A minibinder at the surface of Aliivibrio TusB

A tyrosine on a helix of the target, protein TusB from Aliivibrio, was the landmark of this site. Beside it lay a phenylalanine and a valine, and nearby ran the strand that ends the target chain. All structures and binding outcomes described here came from computation, not experiment.

Target sequence: MLHILTKVENLQTVRMNELPINKESDRVLLTKDCVYAGINDHKDHSVILSFKQCYILQEDAEARGVLSLINNKIQLVNYSSFVVLTQEHSPTVTW

Starting binder, 78 residues: SLAKIAKEFEKSGAALEELAAEVIANGGDEKAAKKALKKIKKKNPDLDIDVDSEEFEGNLKPLIKMIYNLYGPILLPQ

A model of the two together, with the target as the first chain:
């Protein structure tokens, strides 16, 4: 399953284990303002790194000027790679 | 393929955002989405998407789903 994180308030919900996300088998994609959690000093950064596989939407990180600050454990995906990701890790859920 | 269409929007994320706003405003209606994309292509002539092709028609529903996955939580009313 692919979880697309878009709303910043849902990062707290992930941290409190209130979302049905399997950290070993599920994939997580940071989008919009959630891309800030890809930076080491963000309060939700450690929970994002606790996932086996975490991705960040390149276009959203670029728009926010943080692309160079993203932890190298987090894989960048652009729009075309995002489509492939959703096809490989269905179903998708957006938070 | 949808990936090819998505790759065209790497040329302009603003074009994708404008399309997403129109698609979501029209409730994901396929005819409205096609019309919105035709309008956006006039503004963005470097987008190489043939909206009258069978390939595009087969990817219209997947394109709308992609838009809702990326923009639905942000653009839908509270």
């Amino acid at each position: 399953m692919l979880h697309i994180l878009t709303k910043v308030e849902n990062l707290q919900t992930v941290r409190m284990n209130e979302l049905p996300i399997n950290k070993e088998s599920d994939r997580v994609l940071l989008t919009k303002d959630c891309v800030y959690a890809g930076i080491n000093d963000h309060k939700d950064h450690s929970v994002i790194l606790s996932f086996k596989q975490c991705y960040i939407l390149q276009e959203d990180a670029e728009a926010r000027g943080v692309l160079s600050l993203i932890n190298n454990k987090i894989q960048l995906v652009n729009y075309s790679s995002f489509v492939v990701l959703t096809q490989e890790h269905s179903p998708t859920v957006t938070w | 393929s949808l990936a090819k269409i998505a790759k065209e929007f790497e040329k302009s994320g603003a074009a994708l955002e404008e399309l997403a706003a129109e698609v979501i405003a029209n409730g994901g209606d396929e005819k409205a989405a096609k019309k919105a994309l035709k309008k956006i292509k006039k503004k963005n002539p470097d987008l190489d998407i043939d909206v009258d092709s069978e390939e595009f028609e087969g990817n219209l529903k997947p394109l709308i789903k992609m838009i809702y996955n990326l923009y639905g939580p942000i653009l839908l009313p509270q």

At the start, binder residues A6, F9 and E10 in helix 1, L16 in helix 2 and L70 in helix 4 surrounded that tyrosine, Y79. Binder L2 and A3 rested on target V83, while binder M66 and L70 met target F82. Each mutant was built on, and compared with, the best design up to that point, the current lead. All changes were in the binder.

Mutant N69L was predicted to enhance affinity. In helix 4, the asparagine had touched target I4 and hydrogen-bonded to T92. Leucine gave up those interactions to lie against target F82 and T92, keeping the backbone hydrogen bond to T94. A nonpolar side chain probably suited the neighboring aromatic ring better than an amide did. This mutant became the current lead.

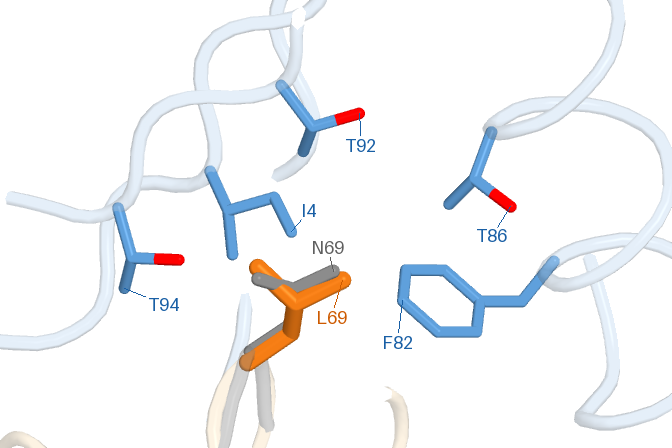
N69L near target I4, F82, T92 and T94, with the old side chain gray, the new one orange and target residues blue. Throughout, dashed lines are the polar contacts of just the one model drawn; the text counts only contacts that most of the models share.

With E10D and I74P together, predicted binding went up. The shorter aspartate kept the hydrogen bonds to target S80, added others to N78 and the Y79 backbone, and no longer lay close to the like charge of E59. In the loop after helix 4, isoleucine had touched target T6, whereas proline met K7, T94 and W95. Binder L75 now contacted target V93 and paired backbones with T94, perhaps because proline restrained the loop. Binder Y71 gained a hydrogen bond to target Y79 as binder F9 lost contact with it. Both changes were carried forward.

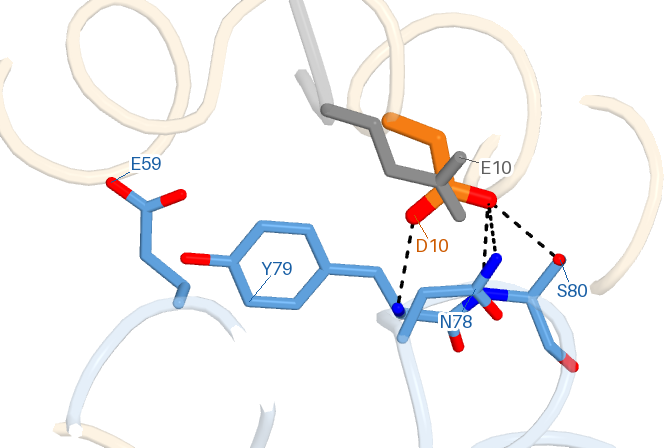
E10D beside target E59, N78, Y79 and S80.

The binder with K65R was a comparable hit to the current lead in the predictions. This helix 4 lysine had made no steady target contact, and arginine only grazed target T92, which suggested a peripheral position. The change was not kept.

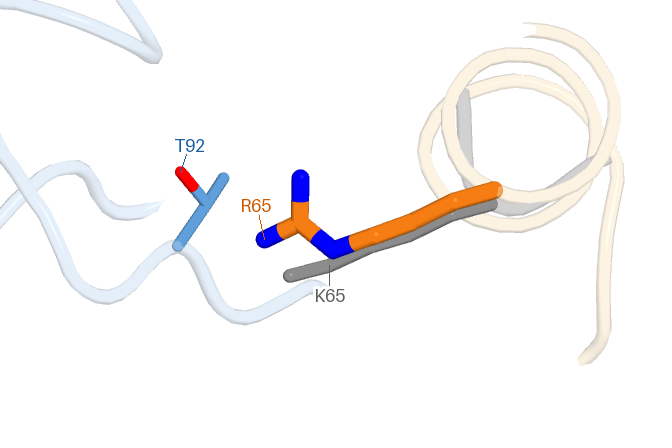
K65R beside target T92.

Mutant L70I was computed to lower affinity sharply. Isoleucine touched target Y79 and F82, just as leucine had, but binder M66 lost target Y79, and binder L75 lost target V93 and W95. Isoleucine branches closer to the backbone, and that difference in shape may have shifted how helix 4 and the following loop were seated. Leucine stayed.

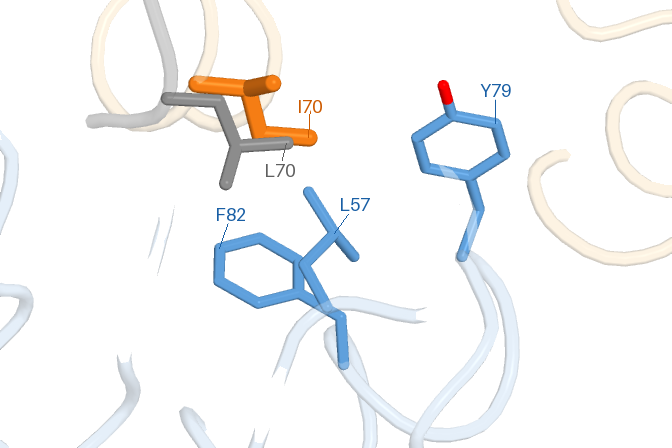
L70I among target L57, Y79 and F82.

With G13E, L69T and L70T, expected binding went far down. The mutant could not be placed reliably on the target, so its contacts were unknown. Small polar threonines had replaced both leucines on target F82, plausibly removing hydrophobic cover. Binder G13 in helix 2 had brushed target E59 and Y79, so glutamate there may also have brought charge repulsion. None of these changes was kept.

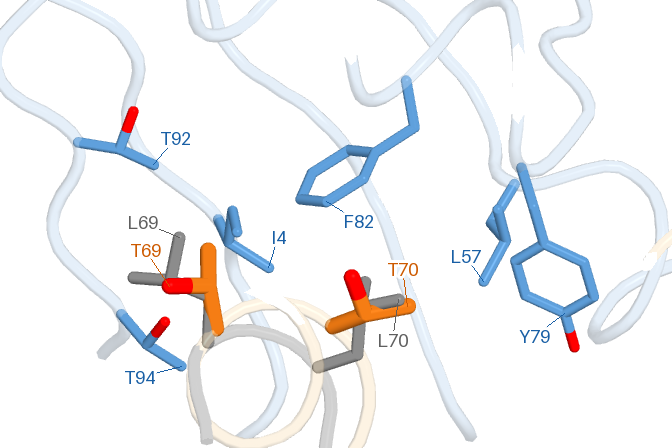
L69T and L70T laid onto the earlier design's pose, near target Y79, F82, T92 and T94.

The binder with D10E, G13P and K65R was modelled as a stronger hit than the current lead. Proline settled against target E59 and Y79, which glycine had scarcely reached. The restored glutamate hydrogen-bonded to target S80 but again lay near E59, and arginine only skimmed target T86 and T92. Binder F9 regained target Y79 and binder M66 reached target V83, while the hydrogen bond from binder Y71 disappeared. Fuller nonpolar enclosure of the target tyrosine was a plausible reason for the gain, although proline was not tested alone. All three changes entered the current lead.

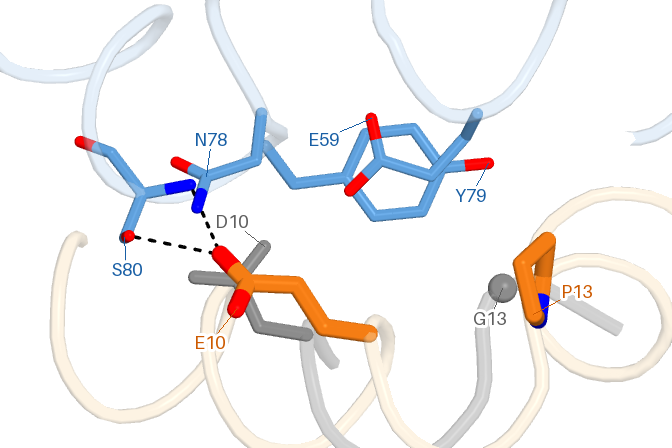
D10E and G13P beside target E59, N78, Y79 and S80.

The mutant carrying L69V and L75M was predicted to be strongly affinity-lowering. Valine kept target F82 and the backbone bond to T94 but fell short of T92. Methionine only brushed target V93 and T94, where leucine had rested on V93 and W95 and paired backbones with T94. Binder M66, P74 and P77 lost target V83, T94 and L19, respectively, although binder Y71 regained its hydrogen bond. The hold on the terminal strand appeared to have loosened, and the mutant was set aside.

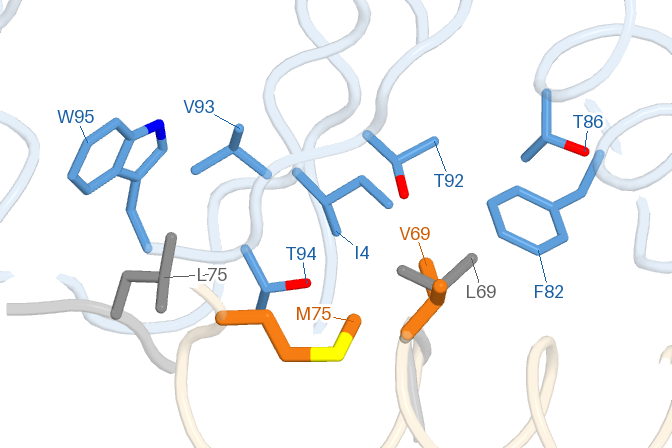
L69V and L75M along target F82, T92, V93, T94 and W95.

Computed binding went down with F9Y and M66F. Tyrosine still touched target Y79, and phenylalanine met target Y79, F82 and V83 as methionine had. Binder L70 even gained target L57. The contacts did not explain the decline, and neither change was kept.

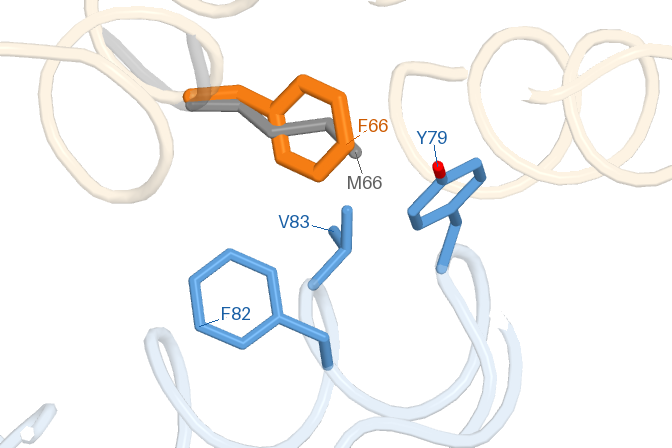
M66F against target Y79, F82 and V83.

The binder with L70A and P74I was a far weaker predicted hit than the current lead. No dependable bound arrangement emerged. Alanine probably could not fill the space leucine had occupied against target Y79 and F82, and removing proline may have freed the loop from target K7, T94 and W95. The two effects could not be separated, and the current lead stood.

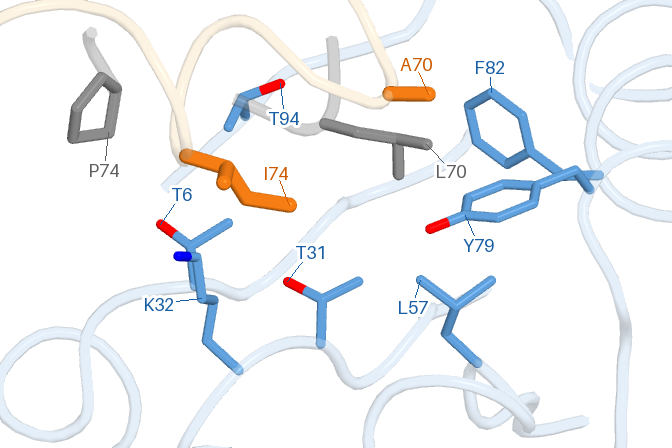
L70A and P74I with target T6, K32, Y79, F82 and T94.

The mutant combining A3G and L70F was classed by the calculations as greatly lowering affinity. Its position on the target was also uncertain. Glycine removed the methyl group that had faced target V83 and tends to destabilize helices, while phenylalanine may have been too bulky for the space by target Y79 and F82. Both changes were dropped.

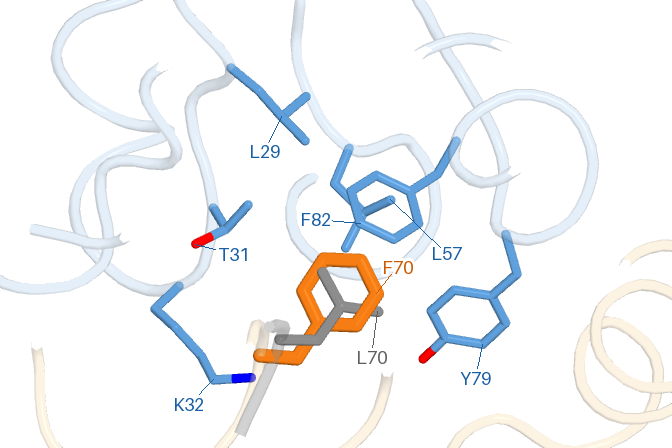
L70F among target T31, K32, L57, Y79 and F82.

With F9L and E10Q, modelled binding fell steeply. Again there was no trustworthy complex to inspect. Leucine removed an aromatic neighbor of target Y79, and glutamine neutralized the carboxylate that had bonded to the side chain and backbone of target S80. Any relief of repulsion from target E59 was apparently outweighed, and the current lead was retained.

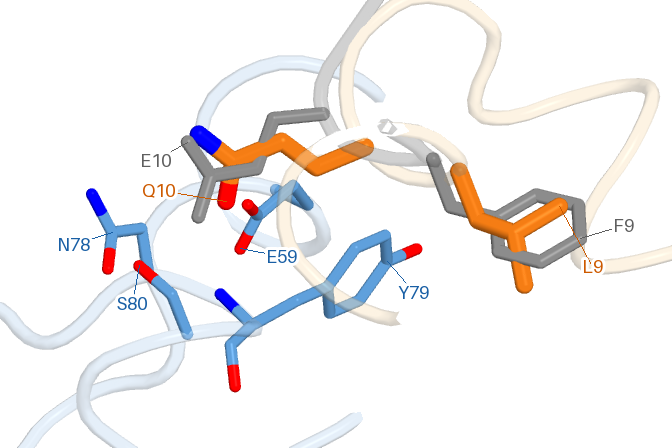
E10Q and F9L laid onto the earlier design's pose, near target E59, N78, Y79 and S80.

The binder with E10D, L69I and L75H was expected to be a much weaker hit than the current lead. Aspartate recovered its bonds to target N78 and the Y79 backbone. However, isoleucine kept only target F82, and histidine hardly reached target T94, so both backbone bonds to that residue vanished. Binder F9 and M66 also left target Y79, and M66 left target V83. New contacts elsewhere, including a backbone hydrogen bond from binder L70 to target K32, seemingly could not compensate. The mutant was discarded.

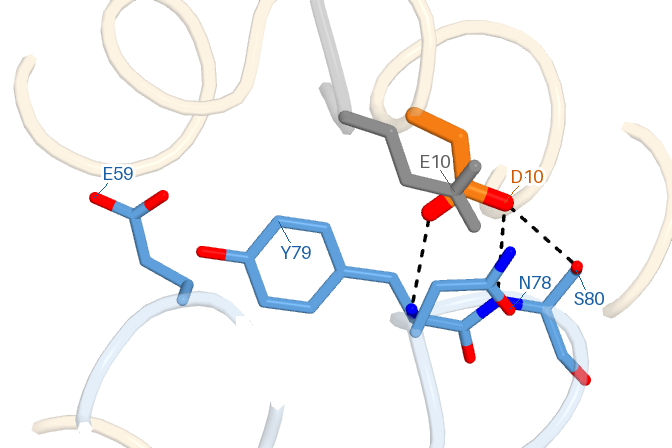
E10D, from the mutant also carrying L69I and L75H, beside target E59, N78, Y79 and S80.

Mutant E10D, on its own, was predicted to lower affinity. Aspartate added hydrogen bonds to target N78 and the Y79 backbone, but here stayed close to the negative charge of E59, as glutamate had. Binder A6 gained target S80, and binder Y71 bonded to target Y79. These contacts did not account for the loss. The result hinted that I74P had driven the earlier joint gain, although the surrounding sequence had since changed. Glutamate remained.

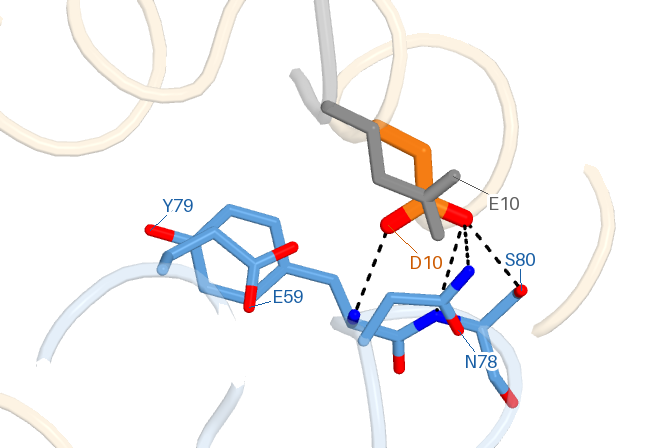
The single change E10D beside target E59, N78, Y79 and S80.

Predicted binding dropped a long way with R65V, M66V and P74R. Binder V65 made no steady contact, and V66 kept target F82 without reaching Y79 or V83. The loop arginine retained target K7 and W95 but lost T94. Binder A3, L70 and P77 parted from target V83, Y79 and L19, respectively, while the binder's own K7 gained target S80. Thinner packing across the site was the likely cause, and nothing was carried forward.

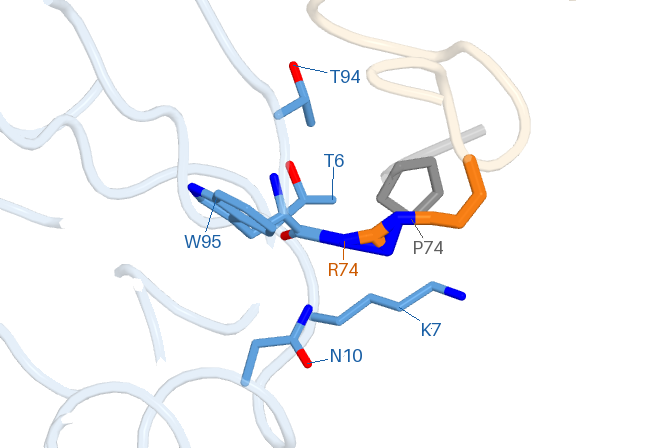
P74R near target T6, K7, T94 and W95.

The binder with R65K, M66I and L70Y was computed to be a far weaker hit than the current lead. Tyrosine kept target F82 but left Y79 for T31, K32 and L57, hydrogen-bonding to D60 and, through its backbone, to K32. Isoleucine also kept target F82, trading Y79 and V83 for T86, and lysine found no steady partner. Binder A3, L69 and L75 lost target V83, F82 and W95, respectively. The new interactions apparently came at the expense of the central hydrophobic packing, and the changes were rejected.

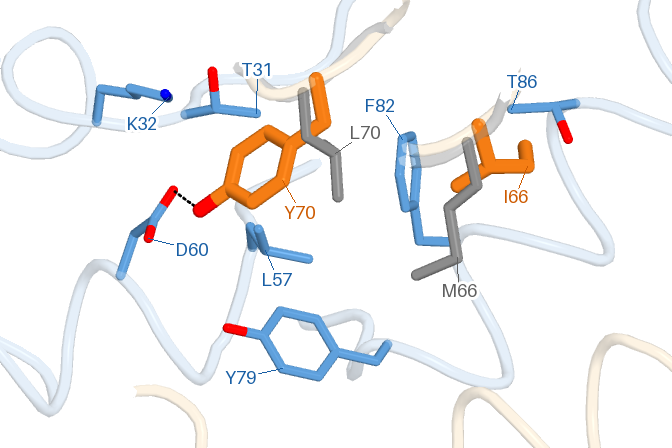
L70Y and M66I among target K32, L57, D60, Y79, F82 and T86.

Mutant L16Q was modelled as strongly affinity-lowering. Glutamine still touched target Y79, but binder M66 lost target Y79 and V83, binder L75 lost target W95, and binder E17 came near the like charge of target D60. A polar amide is costly to bury, and it may have unsettled the nonpolar cluster around the tyrosine. Leucine was retained.

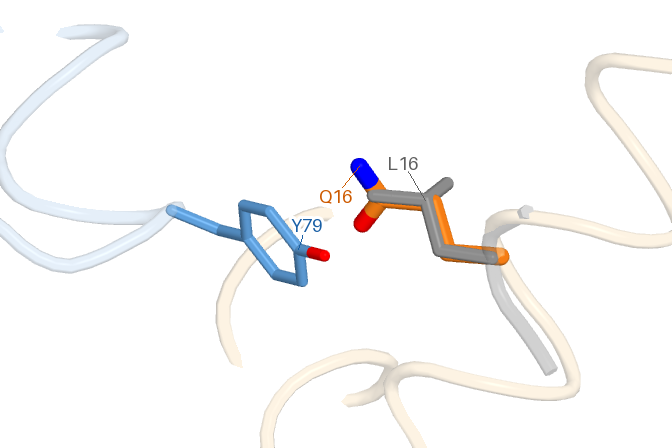
L16Q beside target Y79.

The best design overall was the one produced by D10E, G13P and K65R. Because position 10 had returned to glutamate, it differed from the start by G13P, K65R, N69L and I74P. It was predicted to bind far better than the starting binder, with a confidently modelled interface.

Final binder: SLAKIAKEFEKSPAALEELAAEVIANGGDEKAAKKALKKIKKKNPDLDIDVDSEEFEGNLKPLIRMIYLLYGPPLLPQ

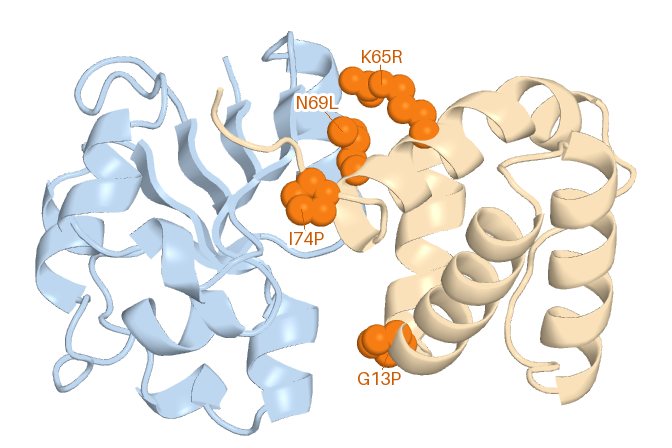
The whole final complex, with the target pale blue, the binder pale orange and side chains that differ from the start as orange spheres.

The predictions favored a closely fitted nonpolar cover over target Y79, F82 and V83, supplied chiefly by binder F9, P13, L16, M66, L69 and L70, with L2, A3 and A6 alongside. Single changes supported leucine at 16, 69 and 70 most directly, and at 70 even isoleucine fared badly. Phenylalanine at 9, proline at 13 and flexible methionine at 66 were supported only by combined changes. The same caution applied to binder P74 and L75, which together with L69 held the target's terminal strand through packing and backbone hydrogen bonds to T94.

Among the binder's polar positions, the predictions favored glutamate at 10, bonded to target S80, over aspartate in the final setting, and accepted lysine or arginine at 65. They disfavored polar side chains in the hydrophobic cluster and mutants that reshaped position 70, put beta-branched residues at 66 or 69, or loosened the loop from the strand. Extra hydrogen bonds did not rescue predicted binding when that packing was lost.